# Reshaping a nanobody's interface with an Actinomyces DUF3848 domain-containing protein

The target was a DUF3848 domain-containing protein from Actinomyces, possibly a single domain of it: MMKARLIKLHETLFAEMAKTLTPEEIGRLGEEDARGLVARVYSELELRVGKRLCAALSDAEIEEFGDIIDDPESGEIASAVWLEAHCPNYREIVDNTMAEVIEETVEVIAALLRVGVTAAGAPEAVSES

The starting nanobody, numbered sequentially along its chain, was: QVQLVESGGGLVQPGGSLRLSCAASGFTISDSLMSWVRQAPGEGFEWVSSISSDGEIEDGDSAKGRFTTSRDDAKNTLYLQMSNLQPEDTGVYYCATWRPIDEDGFHFSWGQGTQVTVSS

Modelled complex:
Amino acid sequence: MMKARLIKLHETLFAEMAKTLTPEEIGRLGEEDARGLVARVYSELELRVGKRLCAALSDAEIEEFGDIIDDPESGEIASAVWLEAHCPNYREIVDNTMAEVIEETVEVIAALLRVGVTAAGAPEAVSES
Amino acid sequence: QVQLVESGGGLVQPGGSLRLSCAASGFTISDSLMSWVRQAPGEGFEWVSSISSDGEIEDGDSAKGRFTTSRDDAKNTLYLQMSNLQPEDTGVYYCATWRPIDEDGFHFSWGQGTQVTVSS
């Protein structure tokens, strides 16, 4: 993923956090929690984009793309040029997937932060046997 | 030592205008996502707007059509121009950011706020 795309991932995540969480809730996240959150978003994004690109490409195109990535003389630019030519909607796939992963992740984080208060009064001691 | 200092609040009549400022020190605001949030008396926080490092602005429902977010990179200052203010806009307005601290790390910071009161 290009450096500019990583910056957009960070800021999209933090913008969604600003919309969904209070400053007090965000303030309870430490620097290590923020790094872990970014790492999880990045990992999940890579997995989903990979699946969606594979679904959008023919078997022959997947094989050709594999040869490009595996070629040690190919760079990231060669991969991007190939995707622009063979999957014209790949930027849309990346952008839509990023929004999905980030919205889901922030929803999970909001629930965990709020469950800390709710779970103190919630039946955490009640488990199914 | 990072600081965010909001100013420009005050008492205005309904229909009036204010420009809020958020002076940042200790980091470069054009490298960060910056947000405005507000809190009405006795209520929770409401997100108002955000501006990305590349200048892209997103407005919350309360801001659309009435508030304009901007920044002055030379002065390292974020602005919120508010117009057609109503009593429902009364509250403390804060700026907030996730600022970079290294290649992989960010630190969340927010200011002490500036009071906006809209009253006859």
């Amino acid at each position: 993923m290009m450096k500019a795309r990583l910056i957009k991932l960070h800021e999209t995540l933090f913008a969604e956090m600003a919309k969904t969480l209070t400053p007090e809730e965000i303030g309870r996240l430490g620097e290590e929690d923020a790094r872990g959150l970014v790492a999880r978003v990045y990992s999940e994004l890579e997995l989903r984009v990979g699946k969606r690109l594979c679904a959008a490409l023919s078997d022959a195109e997947i094989e050709e793309f594999g040869d490009i990535i595996d070629d040690p003389e190919s760079g990231e630019i060669a991969s991007a040029v190939w995707l622009e030519a063979h999957c014209p909607n790949y930027r849309e796939i990346v952008d839509n997937t990023m929004a999905e992963v980030i919205e889901e992740t922030v929803e999970v984080i909001a629930a965990l932060l709020r469950v800390g208060v709710t779970a103190a009064g919630a039946p955490e001691a009640v488990s199914e046997s | 030592q990072v600081q965010l200092v909001e100013s420009g609040g005050g008492l205005v009549q309904p229909g009036g205008s204010l420009r809020l400022s958020c002076a940042a020190s200790g980091f470069t605001i054009s490298d960060s996502l910056m947000s405005w949030v507000r809190q009405a008396p006795g209520e929770g926080f409401e997100w108002v707007s955000s501006i990305s490092s590349d200048g892209e602005i997103e407005d919350g429902d309360s801001a659309k059509g009435r508030f304009t977010t901007s920044r002055d990179d030379a002065k390292n200052t974020l602005y919120l121009q508010m117009s057609n203010l109503q009593p429902e806009d009364t509250g403390v307005y804060y700026c907030a950011t996730w600022r970079p601290i290294d290649e992989d790390g960010f630190h969340f910071s927010w200011g002490q706020g500036t009071q906006v009161t809209v009253s006859s």

All structures and binding outcomes here came from computational prediction, and none was measured in an experiment.

## The CDR loops against the target's helices

Consider S to N at position 32 in CDR1, together with F to L at position 108 in CDR3. Relative to the starting design, predicted affinity fell sharply. S32 had only grazed the target's E11, whereas F108 had rested against its P23, I26 and G27. The variant could not be placed reliably on the target, and neither mutation could be blamed alone.

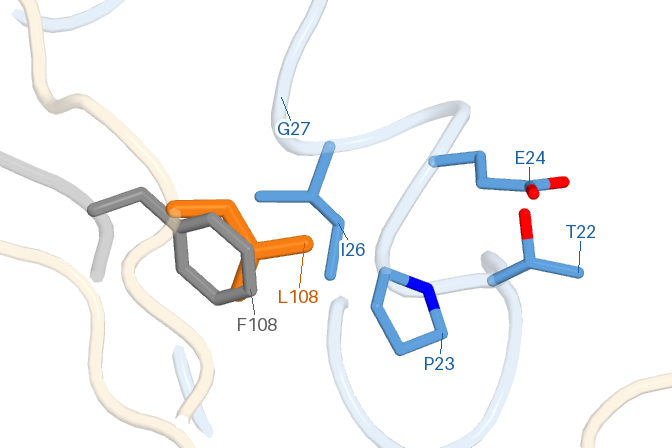
F to L at position 108, overlaid on the earlier pose near target P23, I26 and G27, with the old side chain gray, the new one orange and target residues blue. Only one of the repeated predictions is pictured each time, with dashes for its possible hydrogen bonds; the description keeps to bonds found in a majority of the models.

The variant with L to A at position 33 was predicted to bind far worse. This CDR1 leucine had covered the target's E11, F14 and A15. No dependable pose emerged with alanine, whose lone methyl group was probably too short to fill that space.

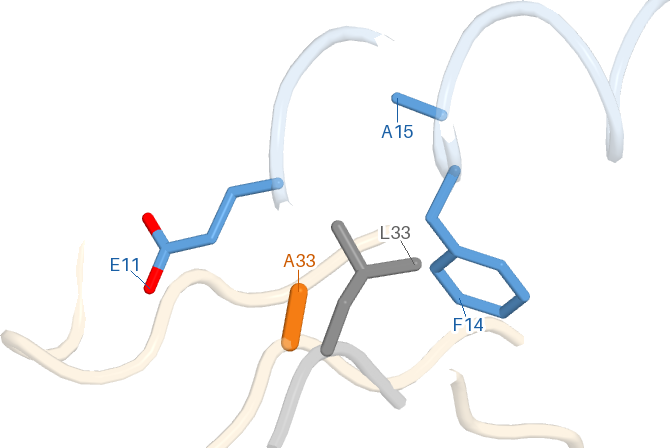
L to A at position 33, beside target E11, F14 and A15.

When the binder carried W to Y at position 98 and F to W at position 106, its expected affinity dropped steeply. In CDR3, W98 had lain against the target's F14, M17, I26 and A34, and F106 against H10 and F14. Shrinking one ring while enlarging the other may have spoiled their shared fit around F14, though the uncertain pose left the cause open.

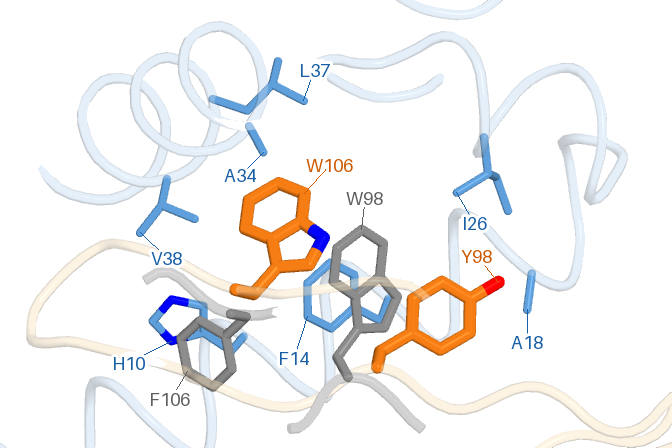
W to Y at position 98 and F to W at position 106, near target H10, F14, I26 and A34.

Carrying S to V at position 53, the nanobody was probably a much weaker binder than the running best. This CDR2 serine had hydrogen-bonded to the target's E11, through both backbone and side chain. Valine has no hydroxyl to offer a carboxylate, which may explain why no clear binding arrangement was found.

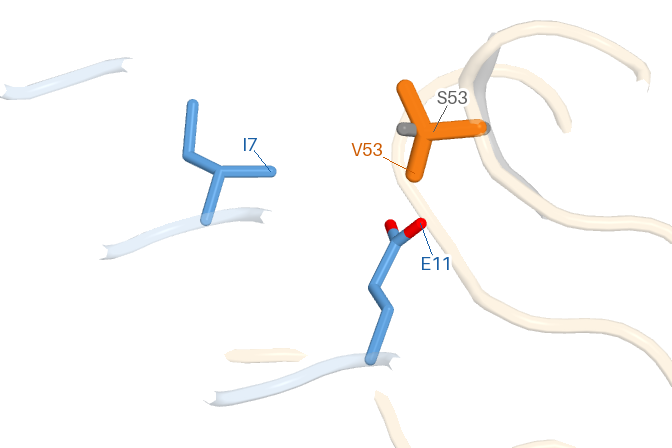
S to V at position 53, overlaid on the earlier pose near target I7 and E11.

Next came F to G at position 108, which greatly lowered modelled affinity. Glycine removed the ring that had covered the target's P23, I26 and G27, and the pose became unreliable. Lost nonpolar contact and a more flexible CDR3 were both plausible causes.

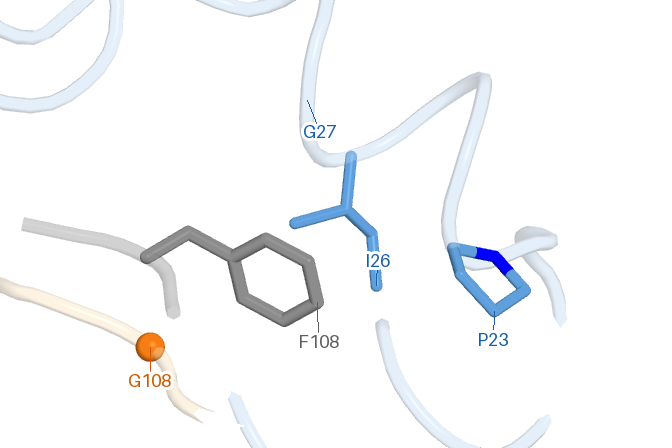
F to G at position 108, beside target P23, I26 and G27.

The variant with S to Y at position 53 bound far worse in the prediction, and had no settled position on the target. Tyrosine retains a hydroxyl, but holds it at the end of a bulky ring. Together with the valine result, this suggested that the site beside the target's E11 suited a small polar residue.

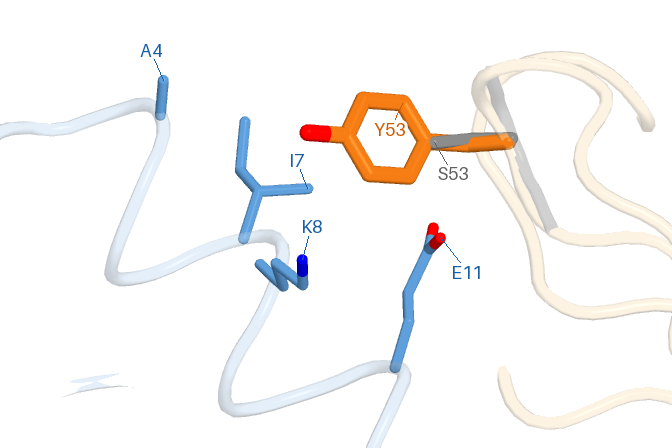
S to Y at position 53, overlaid on the earlier pose near target I7, K8 and E11.

With H to D at position 107, expected affinity held roughly steady. Neither residue at this CDR3 position made lasting contact with the target, so the added negative charge apparently mattered little. The histidine stayed.

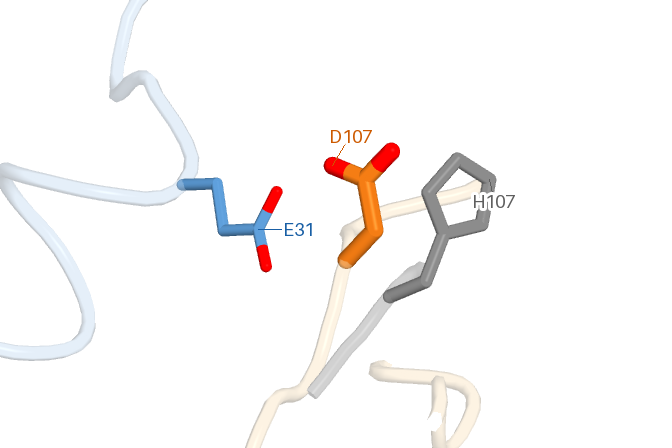
H to D at position 107, with target E31.

Carrying L to P at position 33, the nanobody was probably much weaker than the running best. As with alanine, no trustworthy pose replaced the leucine's contacts with target E11, F14 and A15. Proline also lacks leucine's reach, and its ring may have distorted the CDR1 backbone.

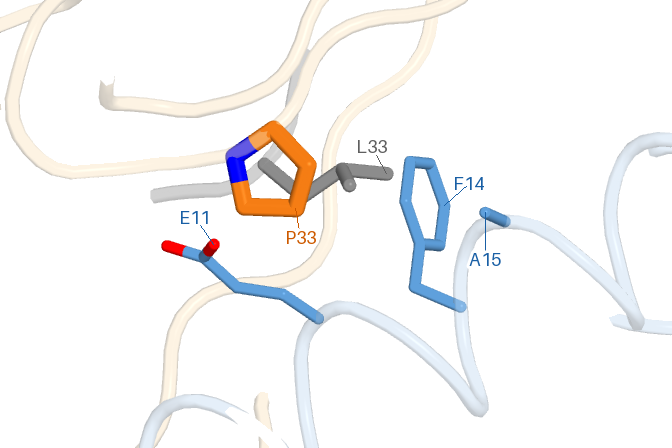
L to P at position 33, beside target E11, F14 and A15.

Consider S to E at position 50, in CDR2. Predicted affinity was far below that of the running best, still the starting design. Serine had just brushed the target's A18. The variant's placement was uncertain, but a longer, charged side chain may have been hard to accommodate against that nonpolar residue.

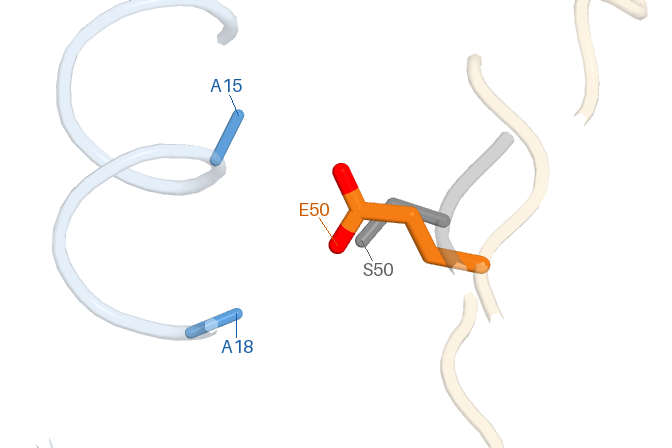
S to E at position 50, near target A15 and A18.

## CDR3 and its neighbors

The variant with P to M at position 100 was predicted to bind far better and became the running best. Proline had made no persistent contact, whereas methionine lay against L6, I7 and H10 on the target's first helix. Its flexible, hydrophobic chain probably suited this nonpolar patch, and removing proline may also have freed the loop.

The pose shifted too. The binder's W98 gained target A18, and its E103 met L6 and formed a backbone hydrogen bond with H10. Meanwhile, binder L33, W98 and I101 lost contact with target E11, A34 and E31, respectively.

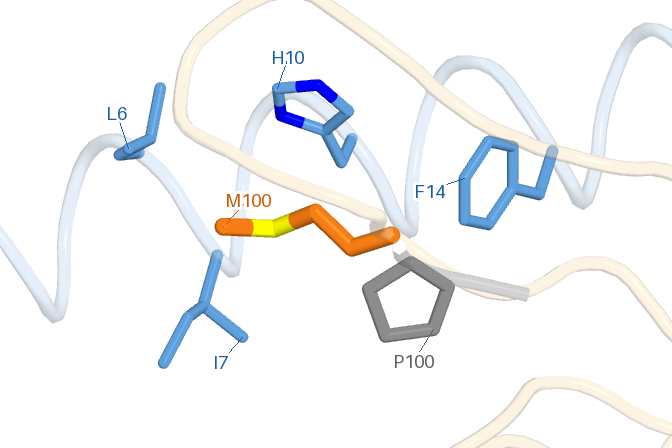
P to M at position 100, beside target L6, I7, H10 and F14.

When the binder also carried D to F at position 104 and F to Y at position 108, its computed affinity rose, and both mutations joined the running best. Aspartate had touched only the target's V38, but phenylalanine spread across R35, V38, A39 and Y42, a helical surface well suited to an aromatic ring. Position 108 contacted target P23 and I26 before and after. The contacts thus pointed to position 104, although this variant could not separate the two effects.

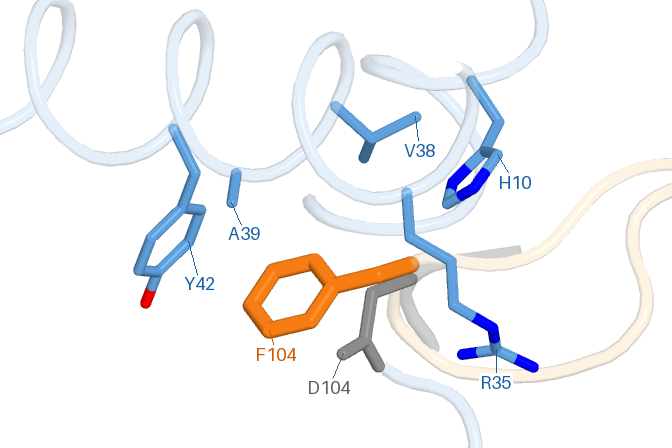
D to F at position 104, beside target R35, V38, A39 and Y42.

Carrying S to G at position 35 and M to K at position 100, the nanobody was probably far weaker than the running best. The binder's S35, in CDR1, had only skimmed target A18, while M100 by now sat against L6, I7, H10 and F14. The variant yielded no credible pose. Lysine's charge may have clashed with that largely nonpolar patch, but glycine could also have loosened the nanobody's fold.

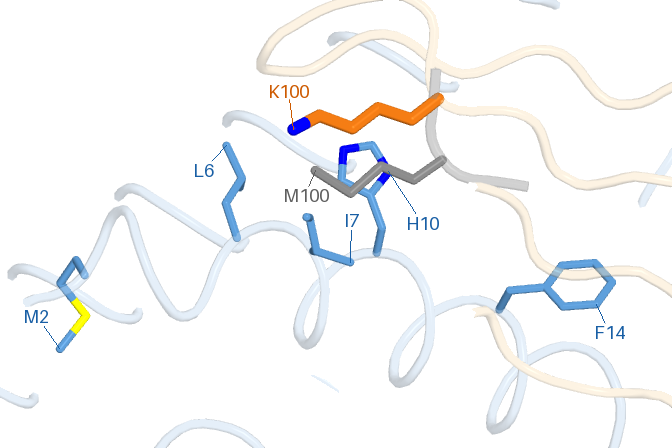
M to K at position 100, near target L6, I7, H10 and F14.

Consider I to Q at position 101, with Y back to F at position 108. Predicted affinity was essentially unchanged, and neither mutation was kept. I101 had no stable contact, and glutamine only brushed the target's E31 and R35. Either ring at position 108 covered target P23 and I26, suggesting that the tyrosine hydroxyl added little, unless the two mutations offset each other.

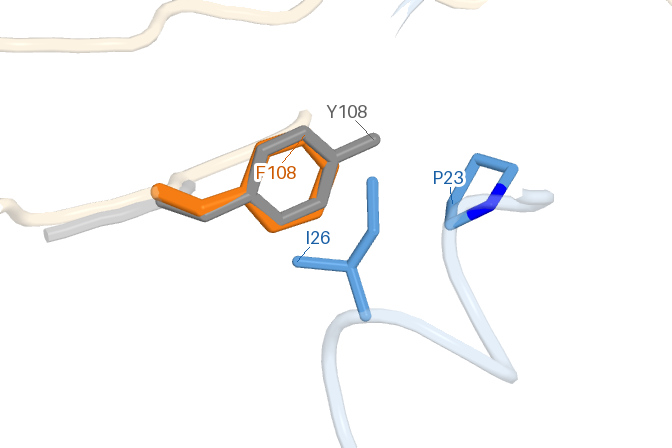
Y to F at position 108, beside target P23 and I26.

The variant with F to S at position 104 and Y to I at position 108 was predicted to bind worse and was dropped. Serine hydrogen-bonded to the target's R35 and still touched V38, but no longer reached A39 or Y42. Isoleucine kept target I26 and lost P23, while the binder's E58 stopped packing against target K19. The new hydrogen bond apparently could not make up for the lost surface, though each mutation's share remained unknown.

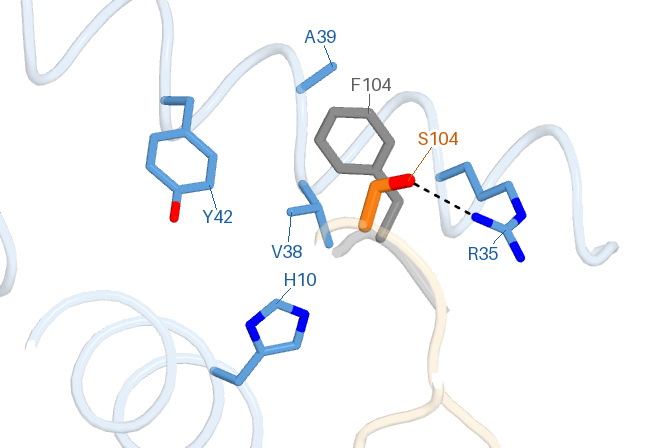
F to S at position 104, near target R35, V38, A39 and Y42.

With F to Y at position 104, expected affinity stayed about level. Tyrosine covered the same target residues, R35, V38, A39 and Y42, and the binder's E103 gained contact with Y42. The shared ring seemed to matter more than the hydroxyl, and phenylalanine remained.

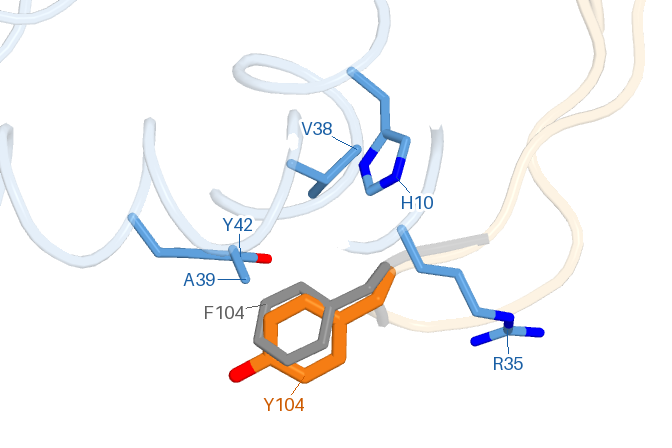
F to Y at position 104, beside target R35, V38, A39 and Y42.

## The whole interface

The best design carried P to M at position 100, D to F at position 104 and F to Y at position 108. It had a confidently modelled interface and was predicted to bind far better than the start.

Its sequence was: QVQLVESGGGLVQPGGSLRLSCAASGFTISDSLMSWVRQAPGEGFEWVSSISSDGEIEDGDSAKGRFTTSRDDAKNTLYLQMSNLQPEDTGVYYCATWRMIDEFGFHYSWGQGTQVTVSS

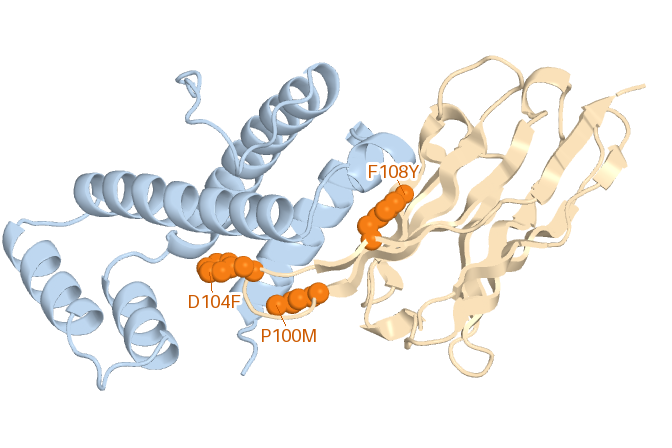
The final complex, with the target pale blue, the binder pale orange and side chains that differ from the start as orange spheres.

The predictions favored broad hydrophobic coverage from CDR3. That meant methionine at position 100 against the target's L6, I7, H10 and F14, phenylalanine or tyrosine at 104 against R35 through Y42, and either of those rings at 108 against P23 and I26. They also favored keeping the binder's L33, W98 and F106 around target F14, although the last two were only changed together, and a small polar serine at 53 beside target E11.

Several contacts persisted without being tested. The binder's E58 and D102 formed salt bridges with target K19 and R35. Its framework residues V37, F45 and W110 met target P23, while W47 lay against A18 and K19.

The predictions argued against shortening L33, stripping the side chain from 108, putting valine or tyrosine at 53, or placing glutamate at 50. Paired mutations cast less certain doubt on lysine at 100, serine at 104 and nonaromatic replacements at 108. The substitutions tried at 101 and 107, which made little target contact, offered no predicted gain.